Mutations in a minibinder against ribosomal protein eL30

The target was large ribosomal subunit protein eL30 from Nitrososphaerota: MNIRKELEVISRTGKVTLGFRQSYLSLLNGKSKLVLLAKNCPSNIEKRIYMASKMVGVPIIKTELSSNEIGYILGKPFRVSTLTVLDPGSSNILEEVAPEVE

The starting binder was: DSDDNREIIRTILRILRKLYYMFRGRPPMQRRIRDLQRELRRLARAGDPSSAEVQAARRRLMRLMDAALDELD

The predicted pose of the binder on its target:
């Protein structure tokens, strides 16, 4: 799976939340379908997101992308350590998680 | 809107149920979880929880999940 390419597709055709707070609230609201973490996501944030994701039953991928790279791919002037996918759009990102997470 | 607020409360209740079972055998944490569940069930039955009530519920859940992480670690 090429996560970089899928994020580019999502940025054009889908819906995401960016950053820890928006992502955490989206999970608690039952809106998120997938969580992505930057490889350099701070451990305290990662632990909180993992617990929330587990409680809601939403899969999580720790990517090989830095928070800078994720921000760049999404066309944002800030780092993105955490994001959730609300709508995958035309991407195949959700294909990767269905058989391996459940 | 009020339908979204009710659904958010229901989502929080589902999370609290899983958290409650995770803390089986740990009465103080289970009591905190049950207290929040009781309050939120009242809000869900009363009809129209306000956005302020939903925000307060989310804050309480977030603090409870942080406490849960500390206890498991």
């Amino acid at each position: 799976m090429n996560i970089r390419k899928e994020l580019e597709v999502i940025s054009r055709t889908g819906k995401v939340t960016l950053g820890f707070r928006q992502s955490y609230l989206s999970l608690l609201n039952g809106k998120s379908k997938l969580v992505l973490l930057a490889k350099n996501c701070p451990s305290n944030i990662e632990k909180r997101i993992y617990m929330a994701s587990k409680m809601v039953g939403v899969p999580i991928i720790k990517t090989e992308l830095s928070s800078n790279e994720i921000g760049y791919i999404l066309g944002k002037p800030f780092r993105v350590s955490t994001l959730t996918v609300l709508d995958p759009g035309s991407s195949n990102i959700l294909e990767e998680v269905a058989p391996e997470v459940e | 809107d009020s339908d979204d607020n009710r659904e958010i409360i229901r989502t929080i209740l589902r999370i609290l149920r899983k958290l409650y079972y995770m803390f089986r055998g740990r009465p103080p944490m289970q009591r905190r979880i049950r207290d929040l569940q009781r309050e939120l069930r009242r809000l869900a039955r009363a009809g129209d929880p306000s956005s302020a009530e939903v925000q307060a519920a989310r804050r309480r859940l977030m603090r409870l999940m942080d406490a849960a992480l500390d206890e498991l670690d």

All the structures and binding outcomes that follow were predicted by computation, not measured.

In the first round, the binder received valine in place of Ile12 and glycine in place of Ala68. The old side chains only grazed the target, at Leu28 and Met51 respectively. The prediction classed this variant as affinity-lowering. No reliable bound structure emerged, and such faint contacts explain little, though glycine's flexibility may have loosened the binder's third helix.

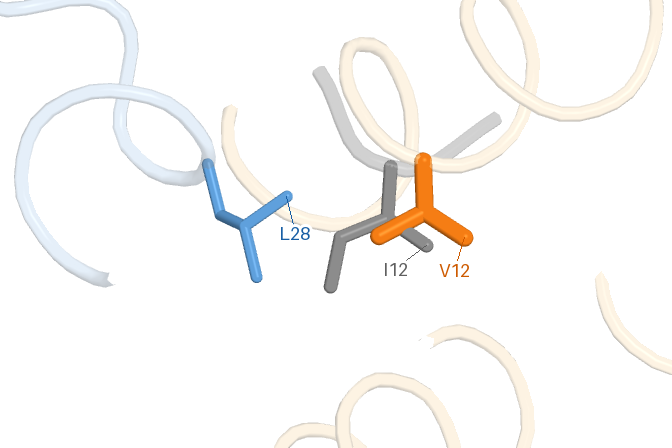
Valine in place of binder Ile12 near target Leu28, with the old side chain gray, the new one orange and target residues blue. Each close-up shows one of several predicted models, with close polar atoms joined by dashes; the text goes by what most predictions agree on, which may be fewer bonds.

The second round put asparagine in place of Ile15 and leucine in place of Ala68. Ile15, on the first helix, lay against target Leu28, Met55 and Val56, while Ala68 brushed target Met51. The model reported impaired binding. It could not place the binder with confidence. A polar amide probably suited that hydrophobic patch poorly, although the larger leucine could also have contributed.

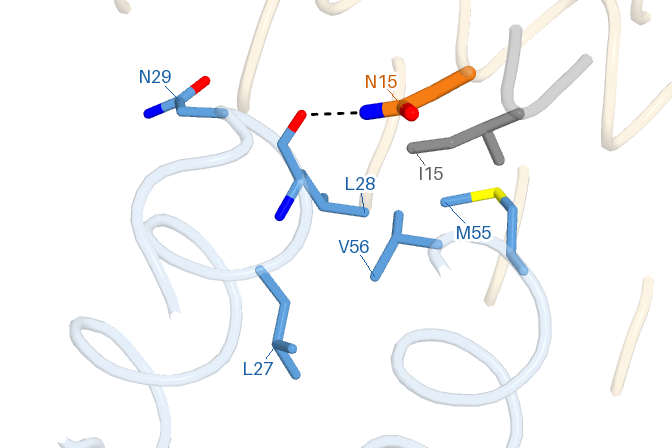
Asparagine in place of binder Ile15, beside target Leu28, Met55 and Val56.

Next came arginine in place of Lys18 and leucine in place of Met65. Lys18 rested on target Met55 and hydrogen-bonded to its backbone, while Met65, on the third helix, packed against target Met51 and Ala52. Introducing the pair raised the predicted affinity, and this became the best design so far. Arg18 kept both of lysine's interactions, and Leu65 lightly touched target Tyr24, Leu28, Met51 and Met55. The contacts offered no clear explanation, though leucine, being less flexible than methionine, may have cost less to hold in place.

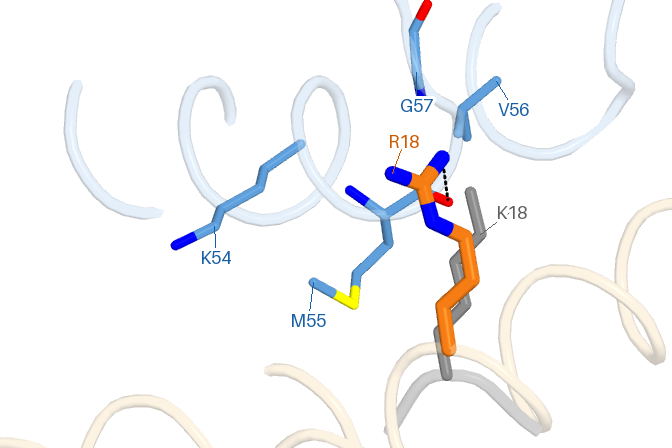
Arginine in place of binder Lys18, with target Lys54, Met55, Val56 and Gly57.

Round four tried isoleucine in place of Leu19 and asparagine in place of Asp66. Leu19 leaned on target Met55, and Asp66 formed a salt bridge with target Arg48. Under these mutations, computed affinity went down sharply. There was no dependable model of the complex. Asparagine has aspartate's size without its charge, so it could not have kept the salt bridge, but the altered branching at position 19 may have mattered too.

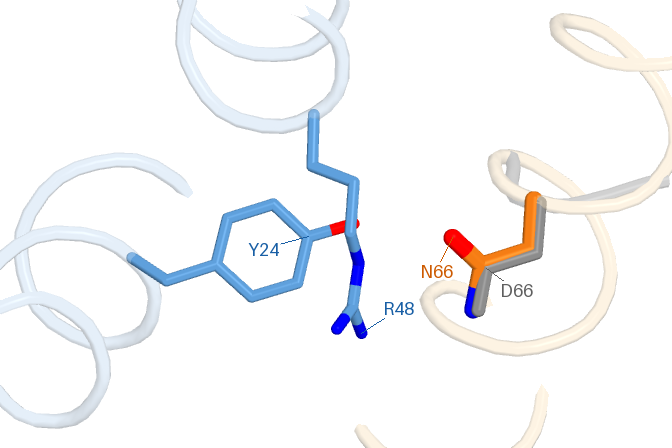
Asparagine in place of binder Asp66, laid onto the earlier design's pose near target Tyr24 and Arg48.

In round five, the binder took glutamate in place of Met62 and glutamine in place of Asp73. Met62 packed against target Tyr24 and Leu28, and Asp73, at the binder's very end, paired with target Lys47. Predicted affinity for the variant went up, so both mutations were carried forward. Glu62 kept the packing and added a salt bridge to target Arg21, while Gln73 only skimmed Lys47. Binder Arg58 also settled against target Leu25. Glutamate plausibly served twice here, with its carbon stem on the hydrophobic surface and its charged tip at the arginine, though it was not tested alone.

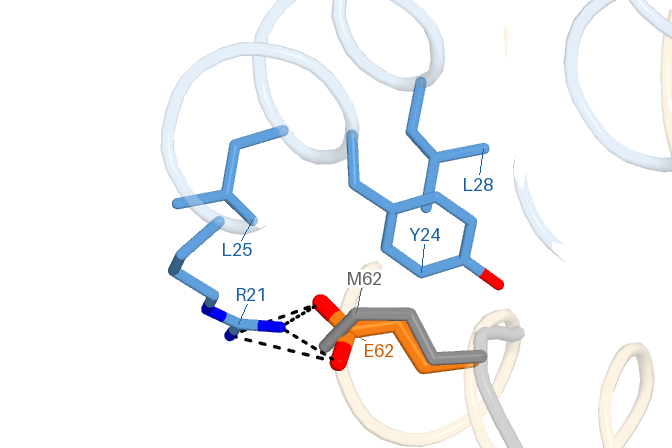
Glutamate in place of binder Met62, among target Arg21, Tyr24, Leu25 and Leu28.

Round six brought valine in place of Ile15 and tyrosine in place of Asp66. The isoleucine sat on target Leu28, Met55 and Val56, and the aspartate paired with target Arg48. This binder was predicted to fall far short of the best design so far. Its position on the target was left uncertain. Valine is hydrophobic but shorter, and tyrosine is bulky and uncharged, so both the packing and the charge pairing may have suffered.

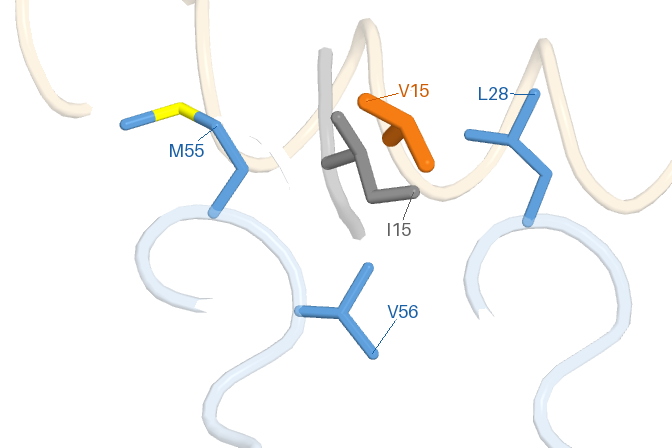
Valine in place of binder Ile15, facing target Leu28, Met55 and Val56.

Round seven used isoleucine in place of both Leu19 and Leu69. The first leucine contacted target Met55, and the second target Arg48 and Met51. The variant was computed to be strongly affinity-lowering. Ile19 hardly reached Met55, whereas Ile69 kept the old contacts and added target Ala52 and Met55. Binder Arg18 and Leu65 gained contacts too, but along the first helix, Asp4 lost its salt bridge to target Lys31, Ile8 left target Asn29, and Ile15 left Met55. Isoleucine branches closer to the backbone than leucine, which may have shifted how the helices sat. Here, added contacts did not mean better predicted binding.

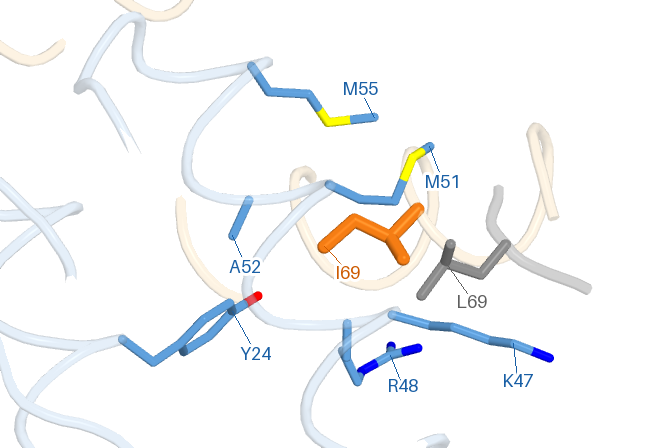
Isoleucine in place of binder Leu69, near target Arg48, Met51, Ala52 and Met55.

Then came tryptophan in place of Leu19 and proline in place of Glu62. Leu19 touched target Met55, while Glu62 bridged to target Arg21 and lay on Tyr24 and Leu28. The model indicated severely impaired binding. No convincing complex was found. Proline lacks the charge for that bridge and tends to break helices, and tryptophan may have been too large for the leucine's space.

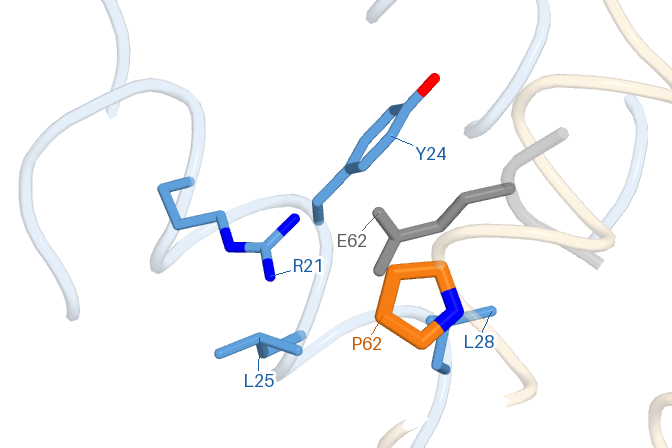
Proline in place of binder Glu62, opposite target Arg21, Tyr24, Leu25 and Leu28.

Round nine placed phenylalanine at the binder's Met22 and serine in place of Leu72. Met22 packed against target Met51 and Met55, and Leu72 just brushed Met51. Introducing these mutations raised the expected affinity, making this the best design so far. Phe22 lay on the same methionines, and Ser72 remained marginal. Nearby, binder Leu65 gained packing on Met55 and Ala68 on Met51, while Ile15 lost Met55 and Leu69 exchanged Met51 for target Lys47. Aromatic rings often pack well against methionine sulfur, which may have helped, but the serine's share could not be separated.

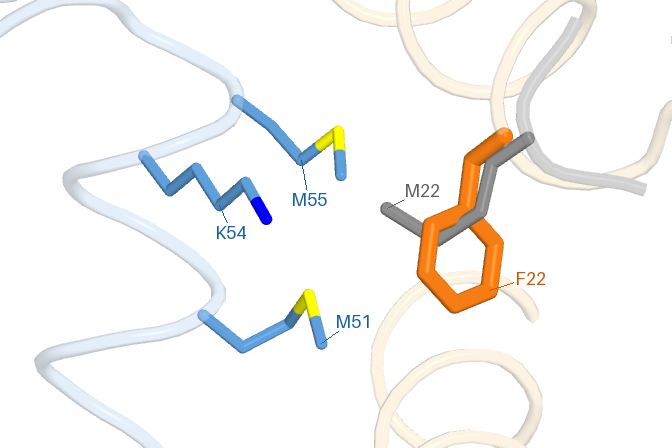
Phenylalanine in place of binder Met22, with target Met51, Lys54 and Met55.

The tenth round tested alanine in place of Asp3, on the first helix, and valine in place of Ile33, on the second. Neither original residue had lasting contact with the target. Under this pair, predicted affinity held roughly steady, and the mutations were not kept. The replacements made no lasting contact either, which probably explains the lack of effect.

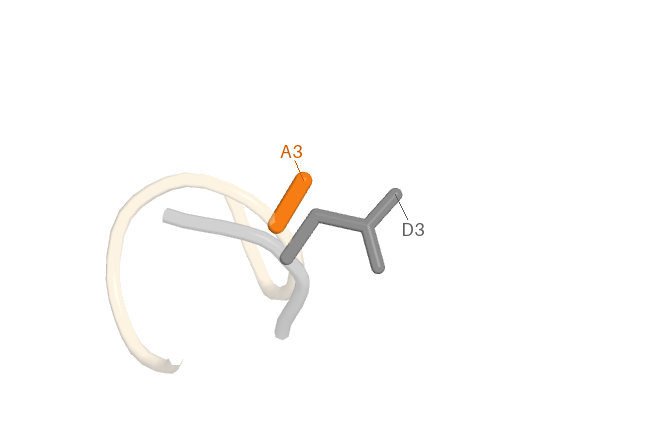
Alanine in place of binder Asp3, with no target residue close enough to be drawn.

Round eleven had alanine in place of Leu40, on the second helix, and glutamine in place of Glu53, on the third. Neither old side chain consistently reached the target. Predicted affinity stayed about the same, so the best design so far stood. The new residues also remained off the interface. Binder Ile15 regained target Met55 and Phe22 lost target Met51, apparently with little net effect.

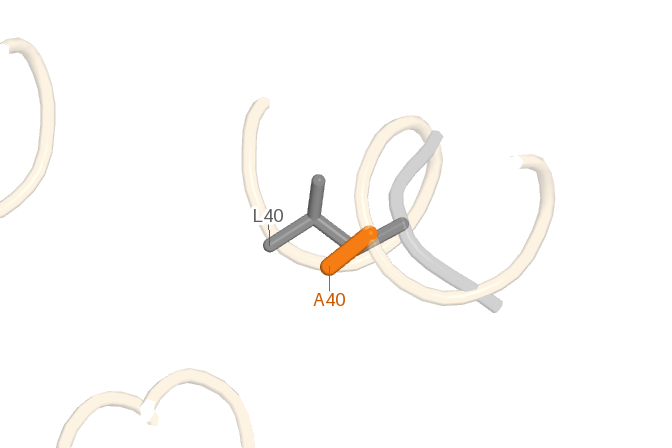
Alanine in place of binder Leu40, with no target residue near enough to show.

Round twelve introduced arginine in place of Glu62 and aspartate in place of Leu69. Glu62 paired with target Arg21 and rested on Tyr24 and Leu28, while Leu69 lay along target Lys47 and Arg48. In the prediction, this binder greatly underperformed the best design so far. It had no well-defined placement. Arg62 would have faced a like charge at Arg21. Aspartate might seem a good partner for Lys47 and Arg48, but the leucine probably used their nonpolar stems, which a short acid would cover poorly.

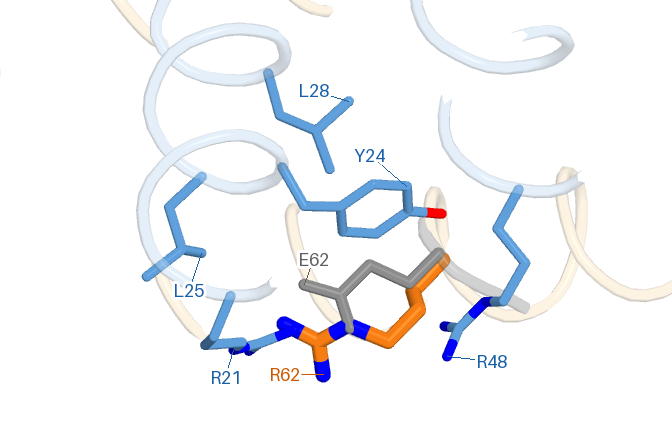
Arginine in place of binder Glu62, laid onto the earlier design's pose near target Arg21, Tyr24 and Leu28.

In round thirteen, the binder carried leucine in place of both Ile12 and Ala68. Ile12 made glancing contact with target Leu28, and Ala68 now packed against target Met51. The prediction marked the variant as heavily affinity-lowering. Both leucines kept those contacts, but their neighbors rearranged. Binder Phe22 lost Met51 and Leu65 lost target Leu28 and Met55, while Ile15 regained Met55 and Leu69 regained Met51. Extra bulk at 68 may have pushed the center of the interface out of position, although Leu12 could not be ruled out.

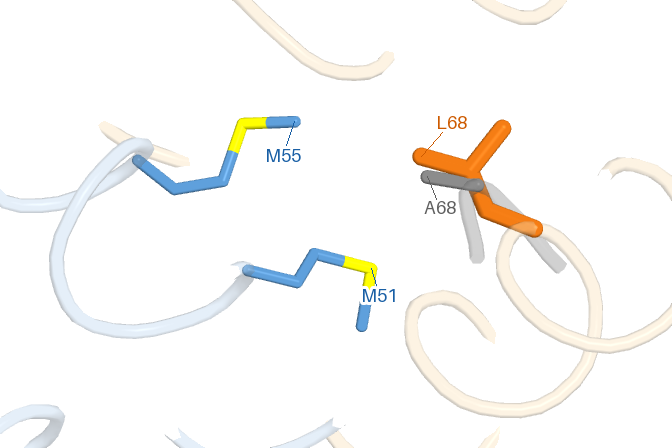
Leucine in place of binder Ala68, next to target Met51 and Met55.

Round fourteen combined phenylalanine in place of Leu19 with glutamate in place of Asp66. The outgoing residues packed on target Met55 and bridged to target Arg48, respectively. The model again pointed to badly impaired binding. It gave no trustworthy bound arrangement. Since glutamate preserved the charge, either its extra length mattered, or the aromatic ring fitted poorly at 19, or both.

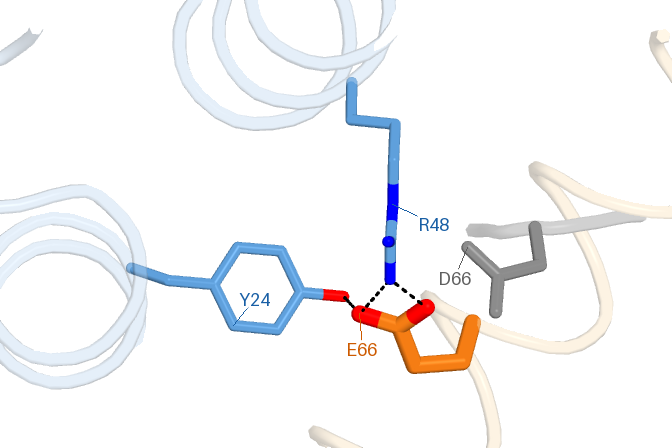
Glutamate in place of binder Asp66, near target Tyr24 and Arg48.

Round fifteen put methionine in place of Glu62 and phenylalanine in place of Asp66. Those acids paired with target Arg21 and Arg48, and Glu62 also covered target Tyr24 and Leu28. Introducing the two mutations lowered predicted affinity steeply. The binder could not be positioned reliably. Methionine had been workable at 62 in the starting design, which casts more suspicion on Phe66, or on the loss of both salt bridges at once.

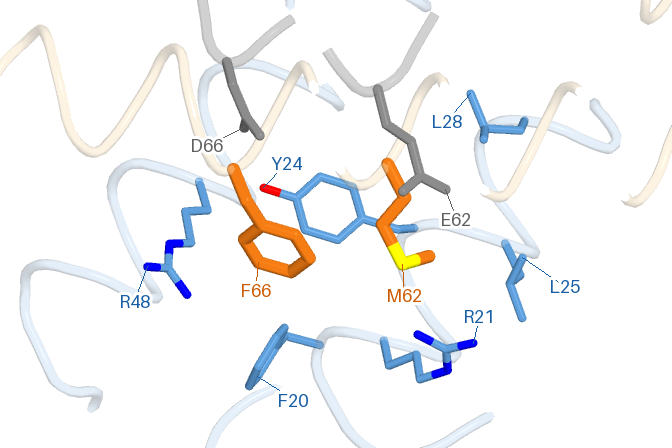
Methionine in place of binder Glu62 and phenylalanine in place of Asp66, with target Arg21, Tyr24, Leu28 and Arg48.

Round sixteen tried arginine in place of Ile15 and alanine in place of Leu69. Ile15 was in contact with target Leu28 and Val56, and Leu69 with target Lys47 and Arg48. Under these mutations, modelled affinity dropped a long way. The structure of the complex was uncertain. Arginine would have brought a long, charged side chain into a hydrophobic patch, while alanine was probably too short to replace the leucine's packing.

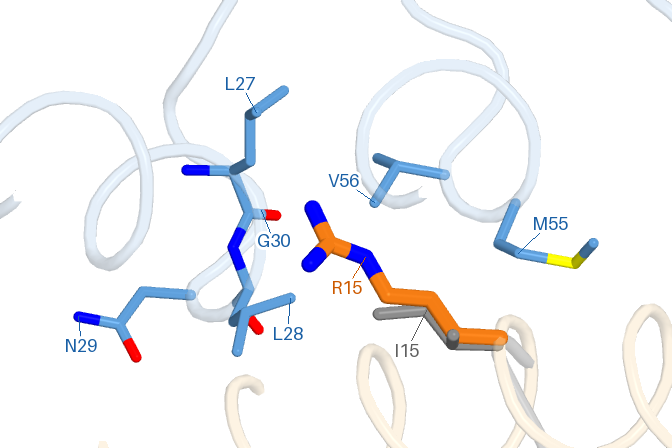
Arginine in place of binder Ile15, laid onto the earlier design's pose near target Leu28, Met55 and Val56.

Round seventeen brought asparagine in place of Arg18 and serine in place of Leu65. Arg18 lay on target Met55 and hydrogen-bonded to its backbone, while Leu65 packed against target Leu28, Ala52 and Met55. Predicted affinity went down greatly. No credible bound structure resulted. Asparagine probably lacked the reach of lysine or arginine, and serine offered little of the hydrophobic surface of methionine or leucine.

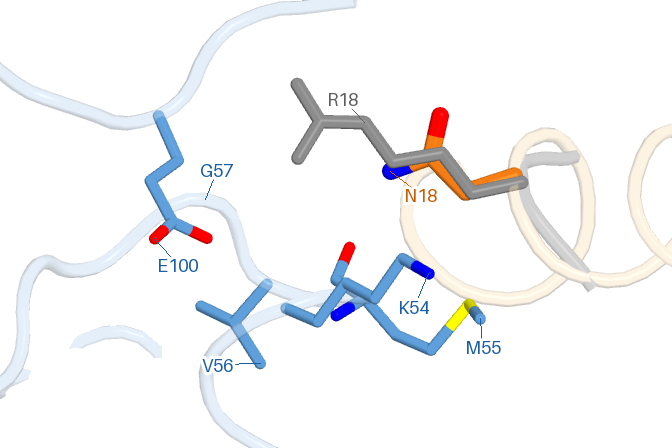
Asparagine in place of binder Arg18, laid onto the earlier design's pose near target Lys54, Met55 and Val56.

The best design overall was therefore the one from round nine, carrying Arg18, Phe22, Glu62, Leu65, Ser72 and Gln73. It was predicted to bind far better than the starting binder, with a confidently modelled interface.

Its sequence was: DSDDNREIIRTILRILRRLYYFFRGRPPMQRRIRDLQRELRRLARAGDPSSAEVQAARRRLERLLDAALDESQ

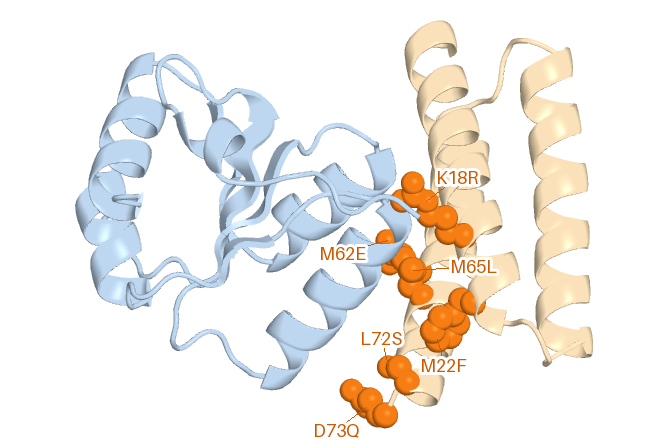
The final complex, with the target pale blue, the binder pale orange and side chains that differ from the start as orange spheres.

So what did this target want from a binder? The mutations came in pairs, so the lessons for single positions are inferences. The predictions favored a closely fitted hydrophobic center on the binder's first and third helices, covering target Leu28, Met51, Ala52, Met55 and Val56. That meant isoleucine at binder position 15, leucine at 19, 61 and 65, phenylalanine at 22 and a small alanine at 68, with leucine at 69 along target Lys47 and Arg48.

Around that center, they favored well-placed polar partners: binder Glu62 for target Arg21, Asp66 for target Arg48, and a long basic residue at 18 for the backbone of target Met55. Binder Asp4 paired with target Lys31, Arg58 hydrogen-bonded to target Asn29, and Ile8 and Thr11 packed against that same asparagine, though none of these was varied. The salt bridge from binder position 73 appeared dispensable, and the substitutions at 3, 33, 40 and 53 made little difference.

The predictions argued against polar side chains at binder positions 15 and 65, extra bulk at 68, a positive charge at 62, and glycine or proline within the third helix. Every variant that replaced binder Ile12, Ile15, Leu19, Asp66 or Leu69 was predicted to bind worse, even when the substitution was conservative, which suggests that side-chain shape mattered here as much as chemical class.